Nanobody design against a Chloroflexota nitroreductase

The target is a nitroreductase from a Chloroflexota bacterium, possibly a single domain of the protein. Its site combines helices, strands and loops, with both greasy and polar surface.

Target sequence: MFTIADIFTGRYKLIRFFSKFHLFILKKFNNKYLNNLLGIPVLVLITIGRKSNVKRFAPLVYFNIDNSYIIVASNGGNPNDPNWYKNLICKDTVSINISGKEFECSYEILKNDYRTKIWTEIIKIYPKYTEYQKLSKRIIPLIKLNKI

Starting nanobody (VHH): EVQLVESGGGLVQPGGSLRLSCAASGVTFDDYVMGWFRQAPGKGREFVATHSLVLNGGRTNYADSVKGRFTISRDNAGNSVYLQMNSLRAEDTAVYYCLFLAIRDVGDLSGEAYWGQGTQVTVSS

Co-folded model of the target and the binder:
């Protein structure tokens, strides 16, 4: 068990921290602070776990395109969809938190020509998604969020 | 594995200046943030400044307490970050830690955090 007080007393490498972005940072700092830390727009997606029926929190980068919030279920190129996406599609609506304010949203999974248009815009911003698309061997979902 | 080497700490009079350096080695990530946190005696680790290269970035951010006095910069070769600290005050006394925050997936904000061992800054007359 590691606390901040425990880790600064020596040349203690936190190898156990290497594999994950730490959720404690998210809870201690609102997503406005997370935006400032990362220099990018972040929202918190609030879903209900499809098995547990408990609220789940996923901090995600979003893209503002066509006056809409777009999130990307890339899962880093993993062939499986991320758990937050699997939770999302089990419900008709989802909640988001942006800058400390919570909103209920409907969502649309983008398809066909419109998906292609939005994907083209997103890869101009973040070209690494083309690599993720190749690795995943699935069509990476793009989700448009609309405030109700 | 990312390794961080910090330098540049020391003792300085109020109103003085110091420049901290942090060199990262073993960097294999395209998207990352480098920056500085500090910890004063008996207090928690607090944010100071960041330089983000996420999403073709180059953005810098500062804690309100250091804006206008501290400047974070990065060398063009890539993996060193600097903190120029001017107009130092007694309350700036702390151990300053370099942060390297690697982002594996920007969409899910998954990644890893690496911390340096810290360098002491003491501001005292």
């Amino acid at each position: 068990m590691f606390t901040i007080a425990d880790i600064f007393t020596g040349r203690y490498k936190l190898i156990r921290f290497f594999s994950k972005f730490h959720l404690f940072i998210l809870k201690k700092f609102n997503n406005k602070y997370l935006n400032n830390l990362l220099g990018i727009p972040v929202l918190v997606l609030i879903t209900i776990g499809r098995k547990s029926n408990v609220k789940r929190f996923a901090p995600l980068v979003y893209f503002n395109i066509d006056n809409s919030y777009i999130i990307v279920a890339s899962n880093g190129g993993n062939p499986n969809d991320p758990n937050w996406y699997k939770n999302l599609i089990c419900k008709d609506t989802v909640s988001i938190n942006i800058s400390g304010k919570e909103f209920e949203c409907s969502y649309e999974i983008l398809k066909n020509d419109y998906r292609t248009k939005i994907w083209t815009e997103i890869i101009k911003i973040y070209p690494k998604y083309t690599e993720y698309q190749k690795l995943s061997k699935r069509i990476i979902p793009l989700i448009k969020l609309n405030k109700i | 594995e990312v390794q961080l080497v910090e330098s540049g700490g020391g003792l300085v009079q109020p109103g003085g200046s110091l420049r901290l350096s942090c060199a990262a080695s073993g960097v294999t990530f395209d998207d990352y943030v480098m920056g500085w946190f500090r910890q004063a005696p008996g207090k928690g680790r607090e944010f100071v400044a960041t330089h983000s290269l996420v999403l073709n970035g180059g953005r810098t951010n500062y804690a309100d307490s250091v804006k206008g006095r501290f400047t974070i910069s990065r060398d063009n070769a890539g993996n060193s970050v600097y903190l120029q600290m001017n107009s130092l005050r007694a309350e700036d006394t702390a151990v300053y830690y370099c942060l390297f925050l690697a982002i594996r997936d920007v969409g899910d904000l998954s990644g890893e955090a690496y911390w340096g061992q810290g360098t002491q800054v003491t501001v005292s007359s």

Every structure and binding effect here was computed, and none was measured. Numbering runs sequentially along each chain, without an antibody scheme.

At the start, the binder's CDR2 lay along the target's L37–I40 loop, while CDR3 reached target V61, S74 and Y132. Each round mutated the working design, the best so far, and was compared with it.

Round 1. G57→R + G107→S was predicted to boost binding and became the working design. In CDR3, G107 had only grazed the target. Serine paired backbones with target V61 and hydrogen-bonded to target S74 and Y129, suggesting that a small hydroxyl suits this spot. R57 in CDR2 merely brushed target G39 and P41. Serine is the likelier contributor, but it was not tested alone and the pose shifted.

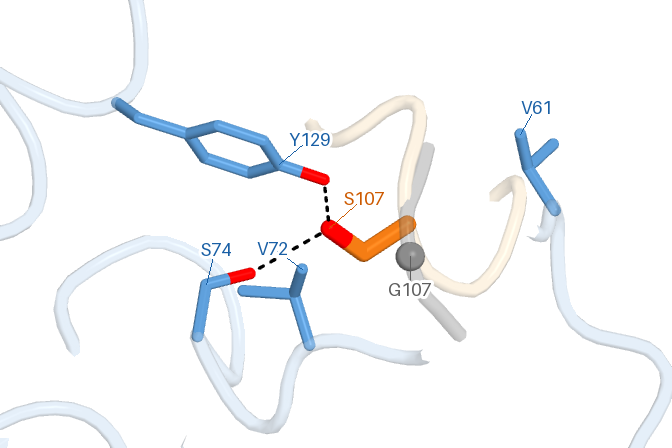
G107→S near target V61, V72, S74 and Y129, with the old side chain gray, the new one orange and target residues blue. These views use one predicted model apiece and draw its polar contacts as dashes; the discussion ignores those that don't recur across predictions.

Round 2. F29→V + I103→Y left predicted binding about the same and was not kept. Y103 in CDR3 gained packing on target H22 and L38 and a hydrogen bond to H22. However, the smaller V29 in CDR1 lost target F2, and binder D30 lost its salt bridge to target K128. Gains and losses may have cancelled.

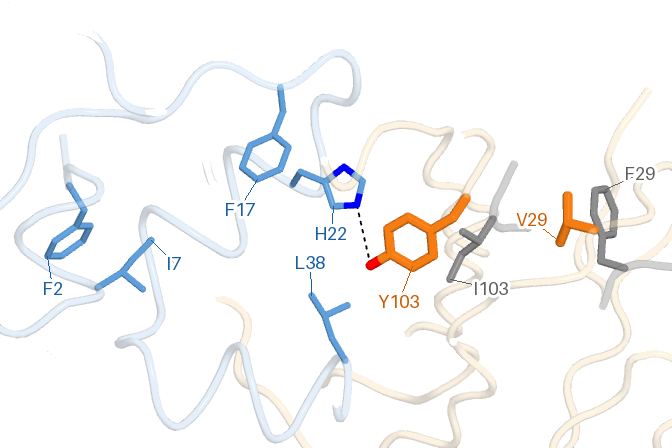
I103→Y + F29→V with target F2, I7, F17, H22 and L38.

Round 3. D31→N + E112→L was predicted to diminish binding sharply and was dropped. D31 in CDR1 had lightly touched target Y126 and K128, and E112 in CDR3 had rested on target Y12. Both mutations removed a negative charge, but no reliable pose emerged to show whether that mattered.

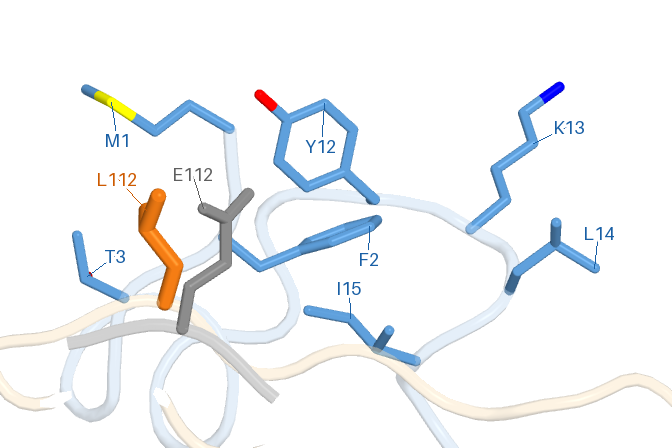
E112→L beside target Y12, K13 and L14.

Round 4. With V33→N + E112→D, binding was predicted to diminish greatly, so the working design stood. V33 in CDR1 had packed against target L38, a greasy partner that probably suits asparagine poorly. Aspartate kept the charge at 112 but shortened its reach. The variant could not be placed with confidence, leaving the cause open.

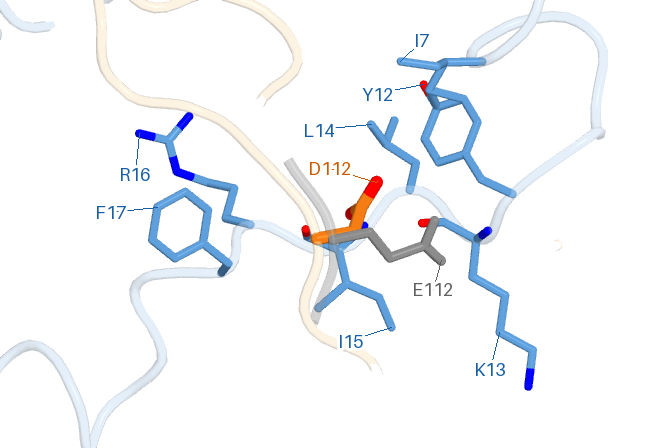
E112→D, laid onto the earlier design's pose, near target Y12, K13 and R16.

Round 5. S52→D + Y114→F was also predicted to diminish binding severely and was discarded. S52 in CDR2 had hydrogen-bonded to the backbone of target L38, whereas Y114 in CDR3 scarcely met target Y12. A carboxylate against that hydrophobic loop could be costly, though there was no dependable pose to check.

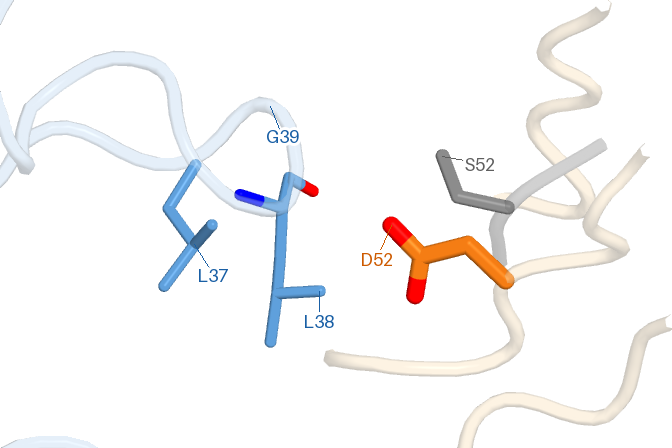
S52→D beside target L37, L38 and G39.

Round 6. R59→W + D108→S + E112→Y was predicted to boost binding, and all three were carried forward. R59 in CDR2 had rested on target G39. Tryptophan covered both L38 and G39 and hydrogen-bonded to the target backbone at N36 and L37, plausibly a good use of a broad ring on an exposed loop. S108 shed a charge near target P59 and L60, and position 112 moved from target Y12 to M1 as the pose shifted. The credit cannot be divided.

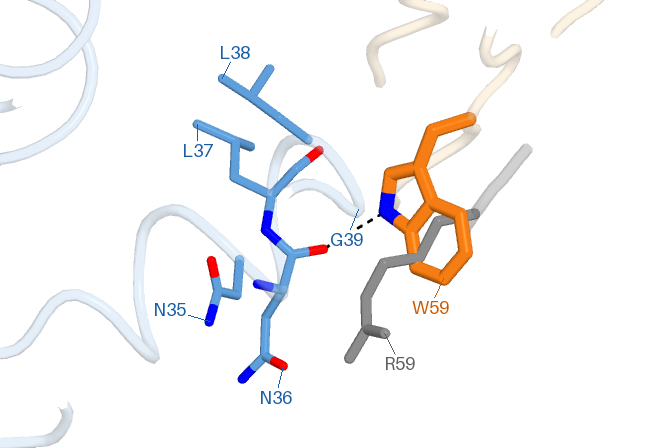
R59→W along the target loop from N35 to G39.

Round 7. D31→N + D105→G + G111→A was predicted to diminish binding steeply and was set aside, with no trustworthy pose. D31 had hydrogen-bonded to target Y126. In CDR3, D105 had bonded to target S74 and the G76 backbone, and G111 had paired backbones with target F2. Glycine cannot supply aspartate's side-chain bonds, a plausible cost. D31→N had now appeared in two failing variants, but never alone.

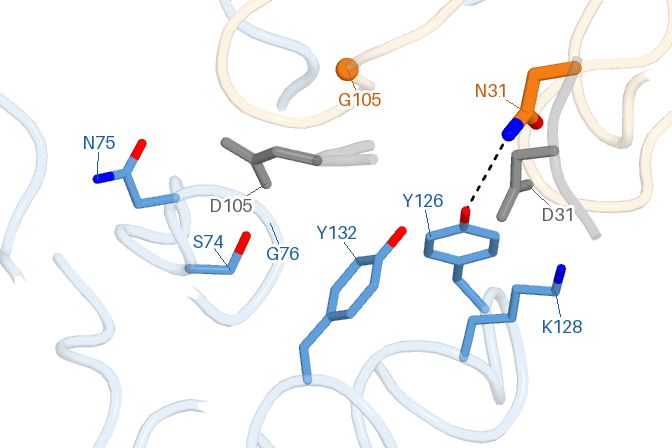
D105→G + D31→N with target S74, N75, G76, Y126 and K128.

Round 8. For V33→E + T50→L + L109→Y, the prediction was greatly diminished binding, and none was kept. L109 in CDR3 had nestled among target I4, L38, I40 and V61. Tyrosine kept L38 and I40 and reached F18 and H22, but lost V61 and the backbone bond to I4, perhaps because it was too bulky. E33 brought charge near mostly greasy residues, while L50 in CDR2 made little contact.

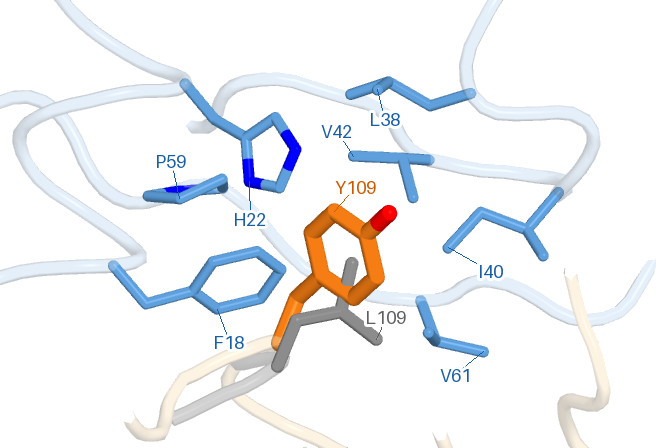
L109→Y among target F18, H22, L38, I40 and V61.

Round 9. T50→F + L101→Y was predicted to boost binding, giving a new working design. T50 had hardly reached the target, whereas phenylalanine packed on target L37 and L38, probably filling space against those leucines. In CDR3, position 101 traded target I4 and I7 for F18. The pose shifted too, and binder framework residue N61 gained a hydrogen bond to the target L37 backbone.

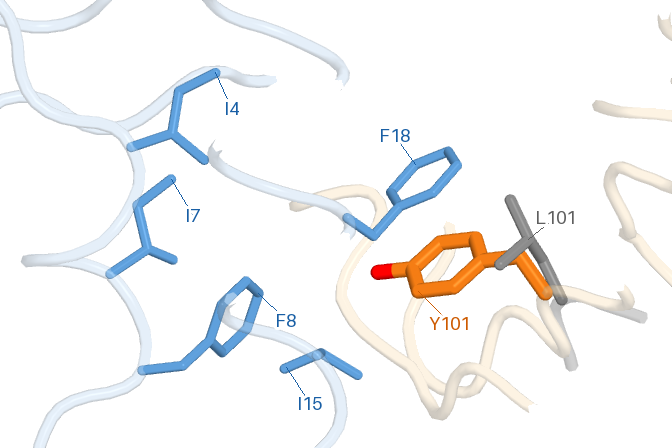
L101→Y with target I4, I7, F8, I15 and F18.

Round 10. R57→K + L109→S + A113→G was predicted to diminish binding heavily and was rejected. Lysine lost the hydrogen bond that R57 by then made to the target G39 backbone. L109 had packed on target V61, but serine only skimmed that hydrophobic patch. These losses apparently outweighed a new backbone bond between binder G113 and target F2.

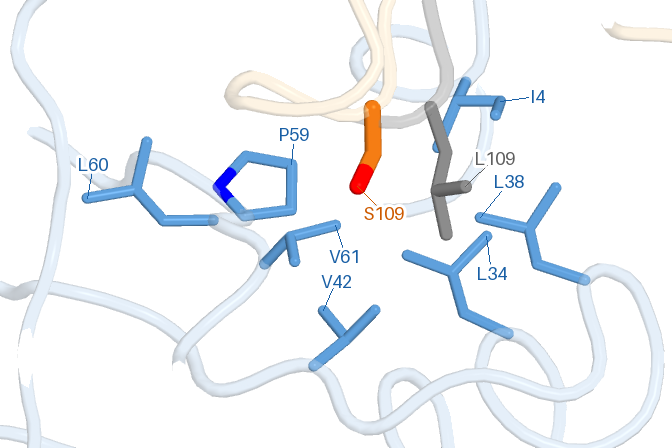
L109→S near target L38, V42, P59 and V61.

Round 11. F50→L + S107→T + S110→R was predicted to diminish binding, so it was not adopted. L50 still packed on target L37 and L38, and R110 in CDR3 gained target F18. T107 kept serine's bonds to target V61, S74 and Y129 but lost one to the V72 backbone, possibly because of its extra methyl. The contact changes were modest and do not single out a cause.

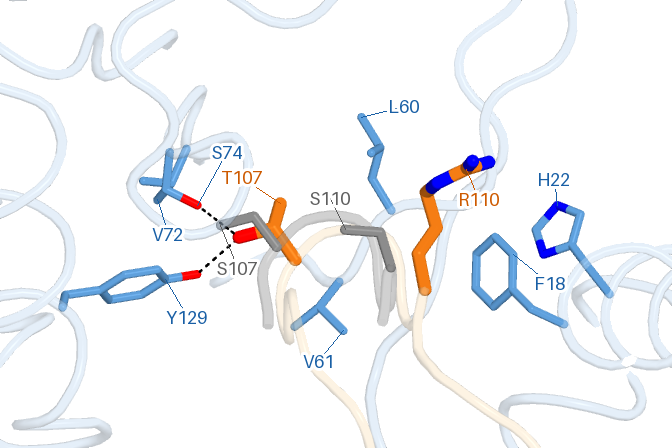
S107→T + S110→R with target F18, V61, V72, S74 and Y129.

Round 12. L55→M + S108→P was predicted to diminish binding drastically and was abandoned. L55 in CDR2 had sat against target I40, V61, F63 and Y126, while S108 only brushed target P59 and L60. Proline restricts the backbone and may have distorted CDR3 beside the bonds of S107, but no credible pose was obtained.

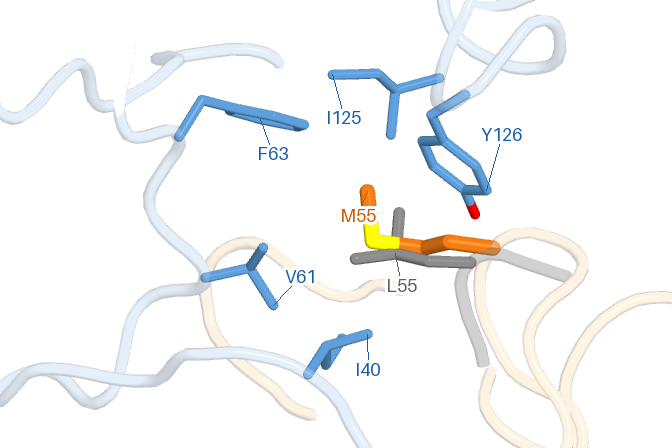
L55→M beside target I40, V61, F63, I125 and Y126.

Round 13. Binding was predicted to diminish with V33→M + L99→I + R104→A, and the working design stayed. M33 packed more fully on target L38, and position 99 remained out of contact. A104 in CDR3 retained the backbone bond to target Y132 and added packing on target I7. The cost may have come from the shifted pose, in which binder F50 left target L37 and binder R57 lost its bond to target G39.

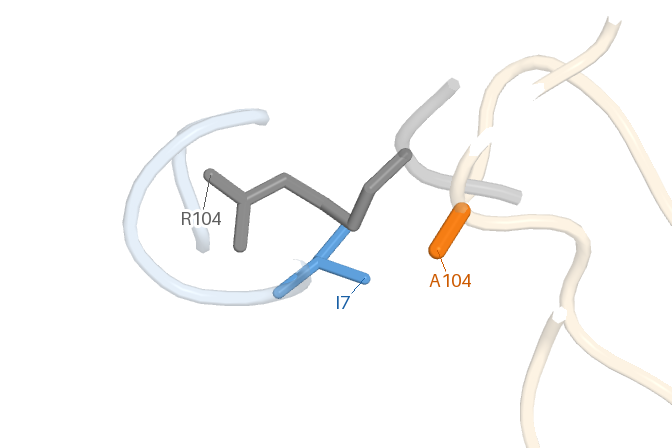
R104→A near target I7.

Round 14. R57→F + S107→H was predicted to diminish binding by a wide margin and went no further. Phenylalanine cannot reproduce arginine's hydrogen bond to target G39, and histidine is probably too large for serine's niche among target V61, V72, S74 and Y129. Both explanations are tentative, since the model found no convincing pose.

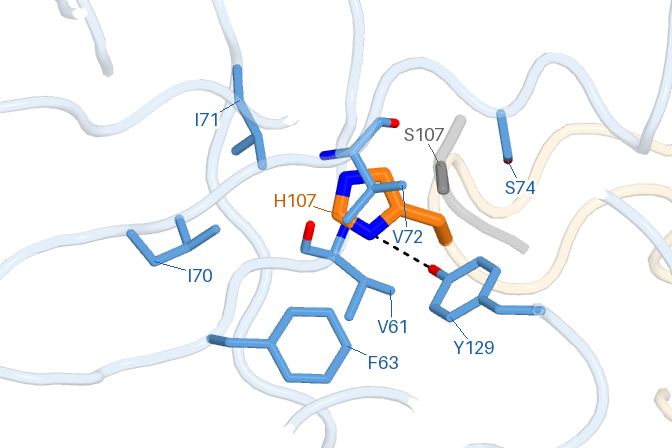
S107→H among target V61, F63, V72, S74 and Y129.

Round 15. F29→Y + L55→M + S110→T was predicted to boost binding and was retained. Position 29 made no steady contact before or after. M55 kept target V61, F63 and Y126 but released I40. S110 had barely reached target I15, whereas threonine packed on target H22. As the pose shifted, binder S108 gained a backbone bond to H22 and binder L109 reached target I25. Methionine's presence here points to proline as the likelier problem in round 12.

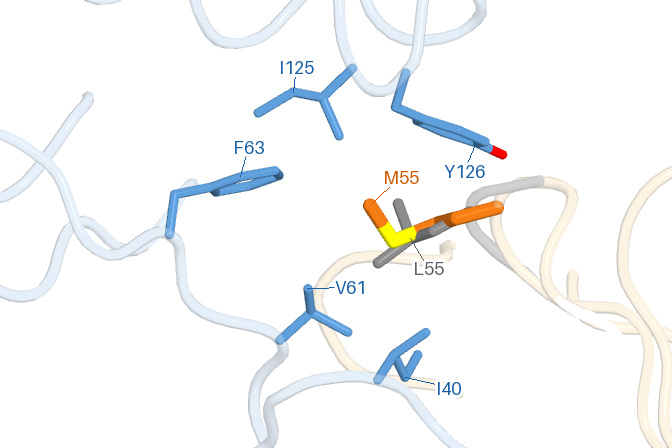
L55→M with target I40, V61, F63, I125 and Y126.

The round 15 design was the best overall, with a confidently modelled interface and far better predicted binding than the start. It carried the mutations of rounds 1, 6, 9 and 15.

Final sequence: EVQLVESGGGLVQPGGSLRLSCAASGVTYDDYVMGWFRQAPGKGREFVAFHSLVMNRGWTNYADSVKGRFTISRDNAGNSVYLQMNSLRAEDTAVYYCLFYAIRDVSSLTGYAYWGQGTQVTVSS

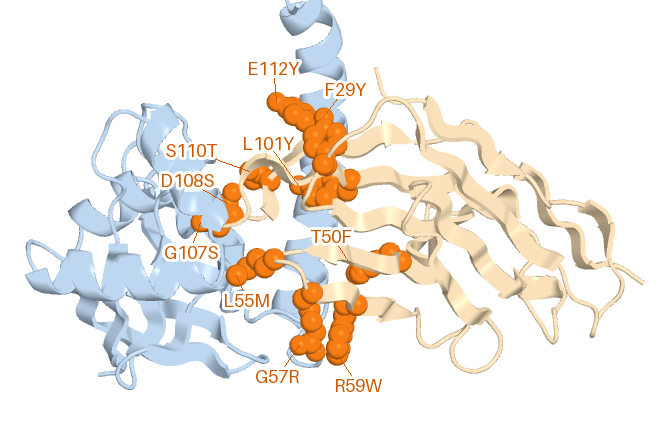
The final complex, with the target pale blue, the binder pale orange and side chains that differ from the start as orange spheres.

The predictions favor hydrophobic cover around a polar CDR3 anchor, although no mutation was tested alone. The anchor was a small serine at binder 107, bonded to target V61, V72, S74 and Y129, with aspartate at 105 holding target S74 and G76. The target's N36–I40 loop suited aromatics at binder 50 and 59, with S52 and R57 retained nearby. Leucine at 109 covered target I25, L38, V42 and V61, and leucine or methionine at 55 met target F63 and Y126. At the edges, binder Y101 and T110 lay on target F21 and H22, while binder D30 and D31 engaged target K128 and Y126.

The same predictions argue against enlarging 107, placing proline at 108, swapping L109 for serine or tyrosine, removing the aspartates at 31 and 105, making 33 polar, or charging 52.